Designing a minibinder against a Sulfitobacter GNAT family N-acetyltransferase

Target sequence: MGQLNDDALLRVVRGSNPDLTLGVECDDALRAILELHCIDSTHAEIGLSVEDAYQGRGYGRRLFHRGLAEARARNIETVDVNFLRSNIAIKKLCIEEGGEIRCRGGECVAQLSLN

Starting binder: MSNFRYIIRHYIKFKRESRDDPEQLELFHEFMRVAFELLADGKPAIRIDENGNERVYQNENEEEREENVEAKERQLREILRKMREIEERRERRQ

Structure prediction before any mutation:
């Protein structure tokens, strides 16, 4: 994997406009991040990332459920959760919520119903 | 496209797993901190400490938000420049 182009990275960061951002701080840094993106009045996307060294501490589970609570409060009915195939912890969380998971290459999407 | 929204997080996560370079790891943490603040541009952001205490951050002053966005973008560029310098230094040693 080559070095990421700085301008491309900054354009992605500037173009991201989540409706809610959650972060867990531990040891003076953000160790987990969740973004909630409301696509329309009943459909949203969630992005969740947990630093590998801090997995197994419940941070992902806490952010996941806090994010779902926010989606429900906004009358969201369906959520797509995007995660890396290698992230077993997030996959497990999605399955626990009854999510249907589809993967292509190293990337997965779980579709959840919040009813 | 939702894939563009996740490229930076996934790519940075993979690069971050090269934990043999503490200087790169520190710069990555600083990049994530600044990026988190940009993501909260006019929208709520919640920071949760290890004890579960929540702190809400939201900059509602529009003029201050615009200046902060430009300043944070400059910060991100500088952080990336430093990360690139470290990679170039490592390549020269090989």
């Amino acid at each position: 994997m080559g070095q990421l182009n700085d301008d491309a990275l900054l354009r992605v960061v500037r173009g991201s406009n989540p409706d809610l951002t959650l972060g867990v701080e531990c040891d003076d840094a953000l160790r987990a991040i969740l973004e909630l993106h409301c696509i329309d009045s009943t459909h949203a996307e969630i992005g969740l990332s947990v630093e590998d060294a801090y997995q197994g501490r419940g941070y992902g589970r806490r952010l996941f459920h806090r994010g779902l609570a926010e989606a429900r409060a906004r009358n969201i009915e369906t959520v797509d959760v995007n995660f890396l195939r290698s992230n077993i912890a997030i996959k497990k969380l999605c399955i626990e919520e009854g999510g249907e998971i589809r993967c292509r290459g190293g990337e997965c999407v779980a579709q959840l119903s919040l009813n | 496209m939702s894939n563009f929204r996740y490229i930076i997080r996934h790519y940075i996560k993979f690069k971050r797993e090269s934990r043999d370079d503490p200087e790169q790891l520190e710069l990555f943490h600083e990049f994530m901190r600044v990026a988190f603040e940009l993501l909260a541009d006019g929208k709520p952001a919640i920071r949760i400490d290890e004890n579960g205490n929540e702190r809400v951050y939201q900059n509602e002053n529009e003029e201050e938000r615009e200046e902060n966005v430009e300043a944070k973008e400059r910060q991100l560029r500088e952080i990336l420049r430093k990360m690139r310098e470290i990679e170039e230094r490592r390549e020269r040693r090989q």

The site spans a target helix bearing Leu9, Leu10 and Val13, an exposed strand edge from Thr21 to Glu25, and the neighboring sheet. The starting binder lays three helices on this surface and pairs a strand with that edge. All structures and binding effects here are computed, not measured. Each candidate is compared with the working design, the best so far.

What do E50R and R84Y do to affinity for the target? Prediction: They leave it about unchanged, and neither is kept. Binder Arg50 replaces a like-charge encounter with target Asp27 by a salt bridge, while binder Tyr84 gives up a bridge to target Asp6 to rest on Leu4. The effects may cancel.

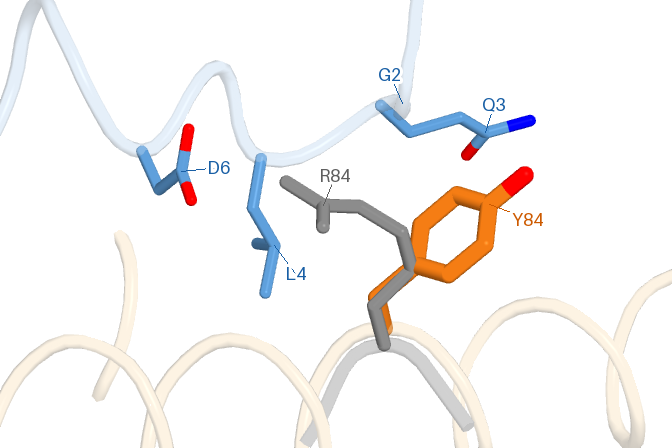
R84Y near target Leu4 and Asp6, with the old side chain gray, the new one orange and target residues blue. Throughout, dashed lines are the polar contacts of just the one model drawn; the discussion ignores those that don't recur across predictions.

Is a candidate with L76D and R84Y likely to gain or lose affinity? Prediction: Likely to lose it, so we discard both. No reliable binding arrangement emerges. Since R84Y was tolerated in other company, suspicion falls on binder Asp76, which puts a charge where leucine met the target's hydrophobic Leu10.

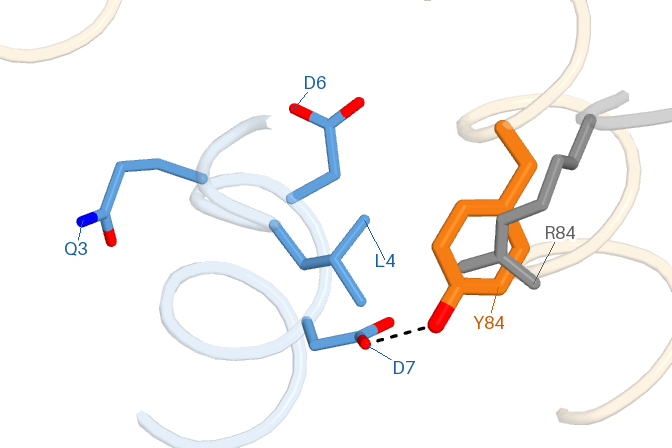
R84Y near target Leu4, Asp6 and Asp7.

Suppose we introduce F4L and Y11F: what happens to binding? Prediction: It stays roughly put, and we keep neither. Binder Phe4 only grazed target Val12, whereas leucine settles against Glu35 and Gly47, to no evident benefit. Neither aromatic residue at binder position 11 holds a lasting contact.

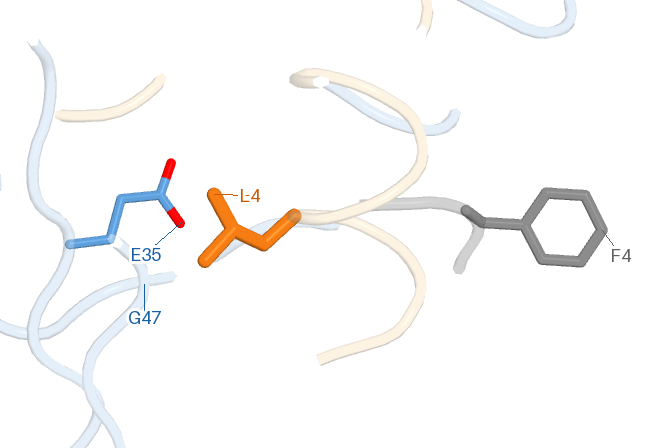
F4L with target Glu35 and Gly47.

What do F4Q, K15Y and P44E do to affinity? Prediction: They raise it greatly, giving a new working design. The binder repositions. Its Tyr15 reaches target Glu51, Asp52 and Leu84, hydrogen bonding to Asp52, where lysine had no stable partner. Binder Glu44 pairs its backbone with target Thr21, plausibly because it has the amide hydrogen proline lacks. Binder Gln4 makes only glancing contact. The changes arrive together, so we cannot divide the credit.

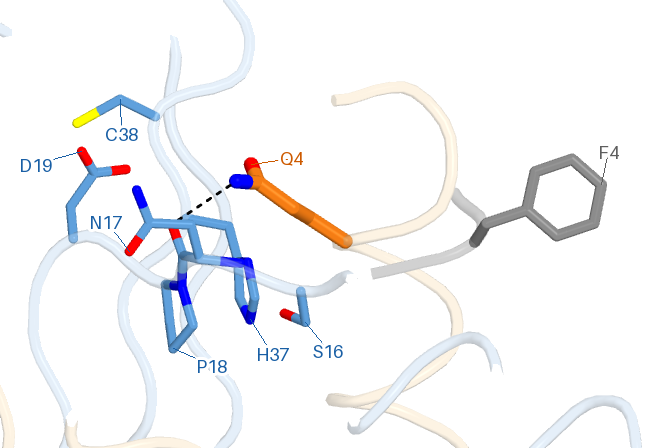
F4Q near target Ser16 and His37.

Are Q4R, Y11Q, R19K and L38E likely to strengthen or weaken binding? Prediction: Likely neither, and we pass over them. Binder Gln11 trades contact with target Ile33 for hydrogen bonds to Gly47 and Ser49, and binder Lys19 preserves a salt bridge to target Asp52. The binder's Glu38 loses leucine's contact with target Val13, and its Arg4 finds no regular partner.

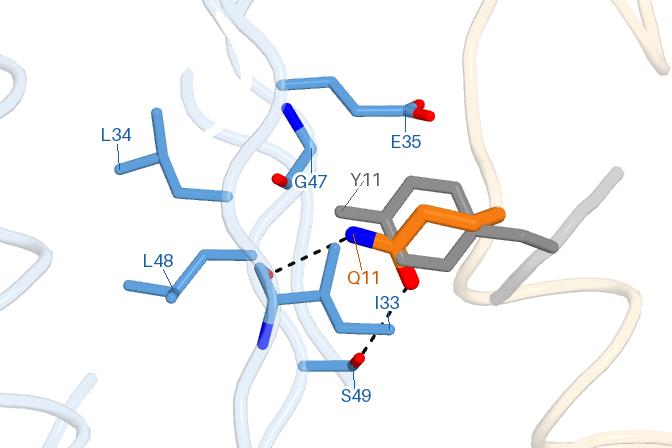
Y11Q among target Ile33, Glu35, Gly47 and Ser49.

If we make Y15G, M32Q and L38K, what happens to binding? Prediction: It decreases, and the working design stands. Glycine erases binder Tyr15's contacts with target Glu51, Asp52 and Leu84, and may loosen the helix. That seems the likeliest cost, since binder Gln32 still meets target Ile33 and binder Lys38 adds hydrogen bonds to the backbone around target Val13.

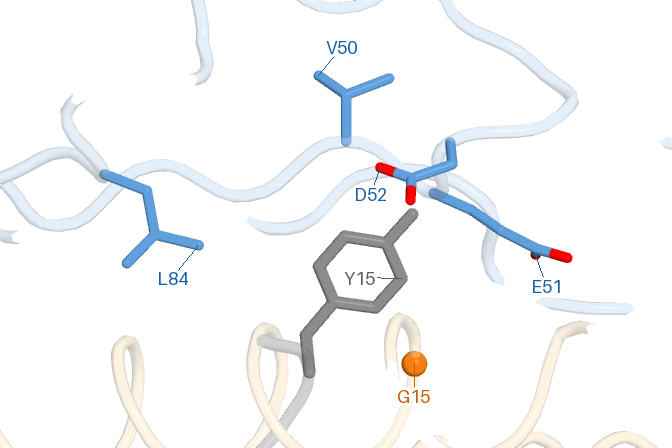
Y15G beside target Glu51, Asp52 and Leu84.

What do R5M and R77N do to affinity? Prediction: They lower it and are dropped. Binder residue 5 moves from target Ile39 and Glu45 to Val12. The short Asn77 on the binder loses arginine's salt bridge to target Asp7 and only brushes Leu10. Either change could be responsible.

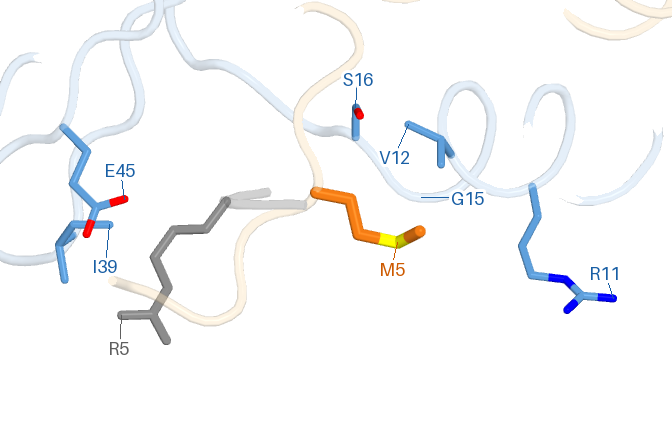
R5M near target Val12, Ile39 and Glu45.

Is the candidate with Q4M and I8Q likely to gain or lose affinity? Prediction: Likely to lose it, and we set it aside. Binder Ile8 lay across target His37, Glu45 to Gly47, and Asn82. Glutamine instead touches Ser49 and hydrogen bonds to Asn82's backbone, while binder Met4 has no persistent contact. Binder Tyr15 also loses its bond to target Asp52's backbone, so the cost may be spread along the helix.

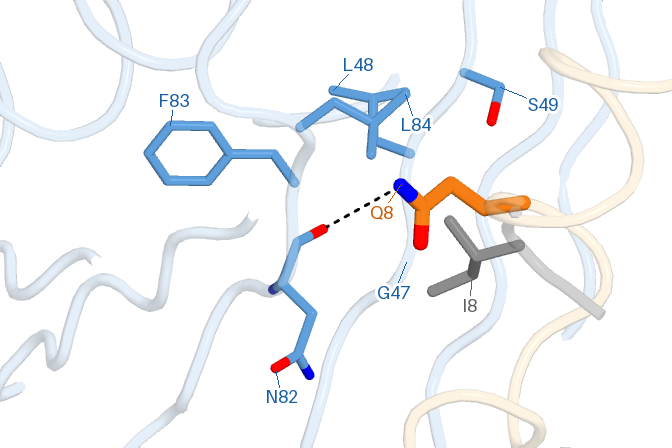
I8Q near target Gly47, Ser49 and Asn82.

Suppose we introduce I48T and L76V: what happens to binding? Prediction: It decreases, and neither is kept. Binder Thr48 retains the strand pairing and adds a hydrogen bond to target Arg62, but loses isoleucine's contact with Val24. Binder Val76 still touches target Leu10, although binder Arg77 lets go of Asp7 and Leu10. Perhaps the polar gains cannot repay the lost packing.

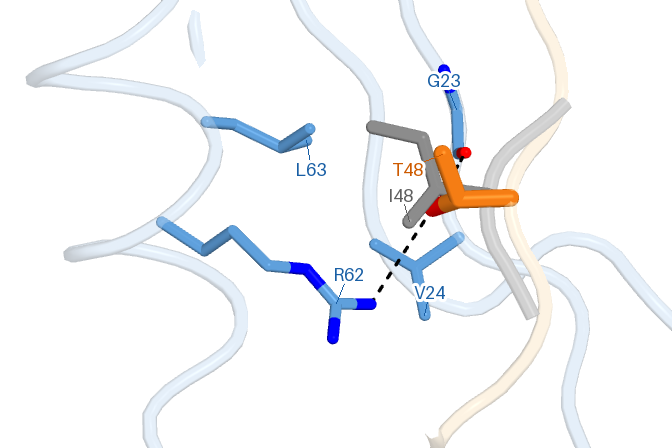
I48T beside target Gly23, Val24 and Arg62.

What do R16W, L25K, E44W and G52Y do to affinity? Prediction: They lower it, and we reject them. The binder moves, and its Trp16 forfeits arginine's contact with target Leu84 and salt bridge to Glu107. Binder Trp44 keeps the backbone pairing, and Lys25 stays clear of the target. Binder Tyr52 gains target Tyr59 and Arg62, apparently too little compensation.

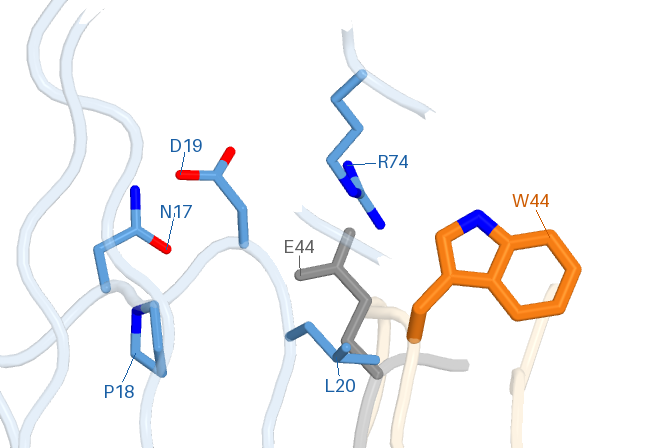
E44W near target Asp19, Leu20 and Arg74.

Are I46V, I48A and E50N likely to strengthen or weaken binding? Prediction: Likely to weaken it, so none carries forward. Binder Val46 preserves isoleucine's contacts, and binder Asn50 removes the charge clash with target Asp27. But binder Ala48, like threonine earlier, loses target Val24. This suggests that backbone pairing benefits from a substantial hydrophobic side chain here.

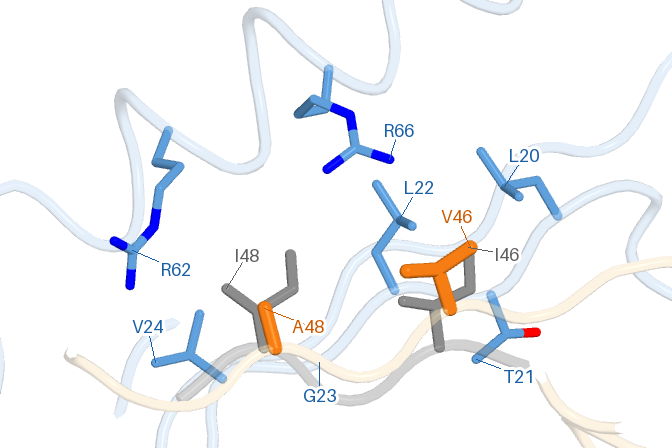
I46V and I48A along target Leu22, Gly23 and Val24.

If we make I12L, R19H, R47F and R77L, what happens to binding? Prediction: It stays about level, and the working design is unchanged. As the binder shifts, its Leu12 keeps target Leu84 but loses Asn82. Salt bridges from binder positions 19, 47 and 77 to target Asp52, Glu25 and Asp7 vanish, while binder Arg16 takes over Asp52. Those bridges appear replaceable.

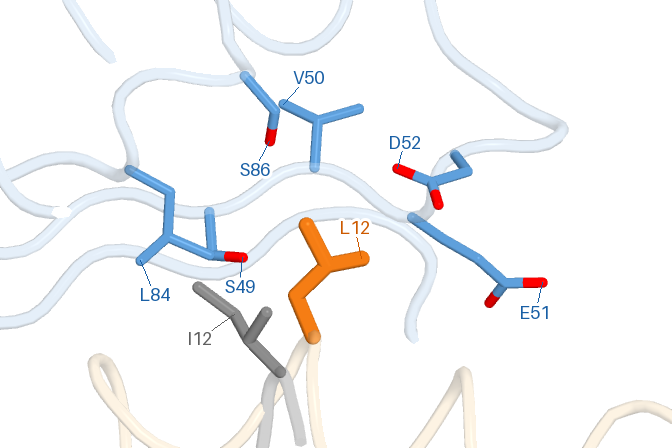
I12L near target Asp52 and Leu84.

What do I8Q, R9M, A35L and K43G do to affinity? Prediction: They raise it, and all enter the working design. In a shifted arrangement, binder Gln8 hydrogen bonds to the backbone of target Asn82 and Leu84, and binder Met9 swaps a hydrogen bond to Asn82 for contact with target Leu4. Binder Leu35 covers target Val13 and Ile33, hydrophobic surface that alanine scarcely reached, while binder Gly43 only skims the target. I8Q earlier accompanied a loss, so its value may depend on its companions.

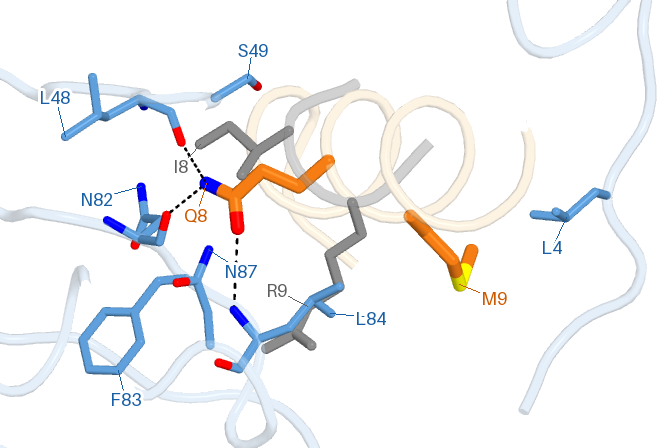
I8Q and R9M with target Leu4, Asn82, Phe83 and Leu84.

Is the candidate with R5A and R47I likely to gain or lose affinity? Prediction: Likely to gain it, and we adopt both. Binder Ala5 and Ile47 still touch target Glu107 and Glu25, respectively, but lose arginine's salt bridges, and position 5 also releases target Asn82. Binder Ser2 now hydrogen bonds to Glu107, perhaps given room by the small alanine. The contacts do not fully explain the gain.

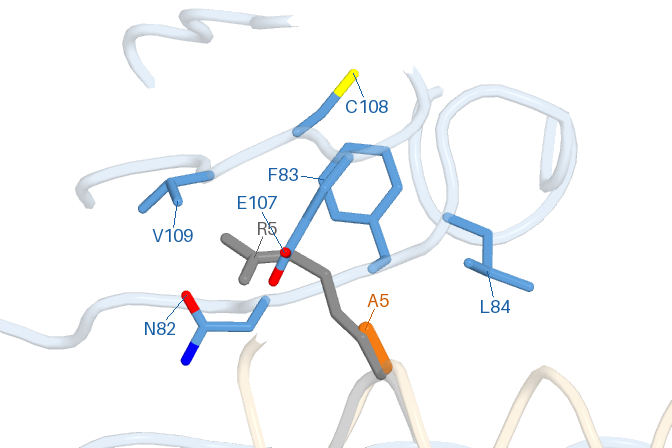
R5A near target Asn82, Phe83 and Glu107.

Suppose we introduce Y11V and L76M: what happens to binding? Prediction: It increases, and both join the working design. Binder Val11 keeps target Ser49 but surrenders tyrosine's hydrogen bonds to Val50 and Glu51, while binder Tyr15 gains target Ala53. Binder Met76 rests on target Leu10, which leucine was by now hardly reaching. Methionine's longer reach may help, though neither change is tested alone.

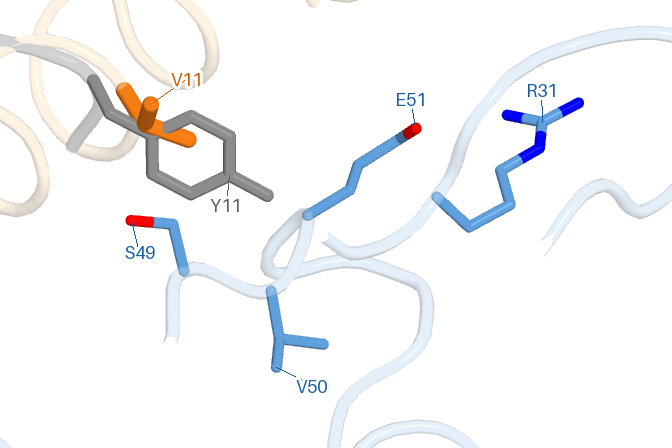
Y11V beside target Ser49, Val50 and Glu51.

What do L35M and R77Q do to affinity? Prediction: They leave it much the same, and neither is retained. Binder Met35 holds target Val13 but loses Ile33. Binder Gln77 loses the bridge to target Asp7 yet keeps Leu10, as leucine did and asparagine largely did not. Reaching Leu10 may matter more than charge.

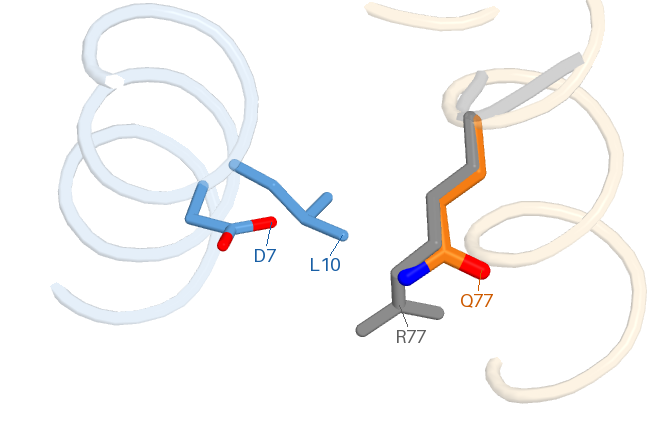
R77Q with target Asp7 and Leu10.

The best design, predicted to bind far better than the start, carries F4Q, R5A, I8Q, R9M, Y11V, K15Y, A35L, K43G, P44E, R47I and L76M.

Final binder: MSNQAYIQMHVIKFYRESRDDPEQLELFHEFMRVLFELLADGGEAIIIDENGNERVYQNENEEEREENVEAKERQMREILRKMREIEERRERRQ

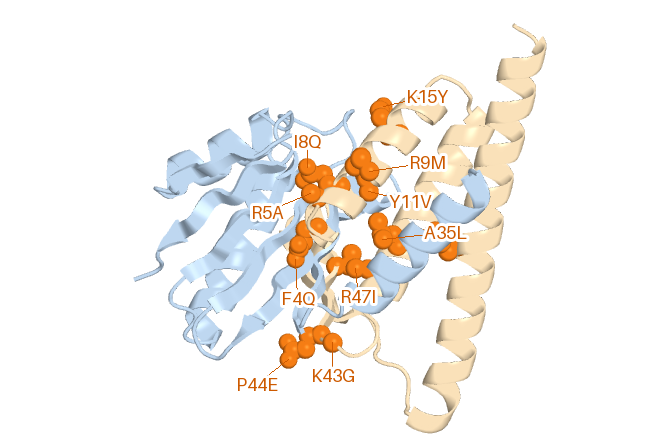
The final complex, with the target pale blue, the binder pale orange and side chains that differ from the start as orange spheres.

What, then, does this target want? The predictions favor a binder strand whose positions 44, 46 and 48 pair with the target edge around Thr21, Gly23 and Glu25, with an available amide hydrogen at 44 and hydrophobic side chains at 46 and 48. They favor nonpolar cover for target Leu10 from binder Met76, and for Val13 and Ile33 from binder Leu35, beside the unchanged Phe36. On the binder's first helix, they favor Tyr15 against target Glu51 and Asp52 and, in the final arrangement, a small residue at 5 and glutamine at 8 bonding to the target backbone.

They argue against aspartate at binder position 76, a smaller or polar residue at 48, and stripping the side chain from 15, while salt bridges from 47 and 77 look optional. Because every candidate combines changes, these preferences remain inferences.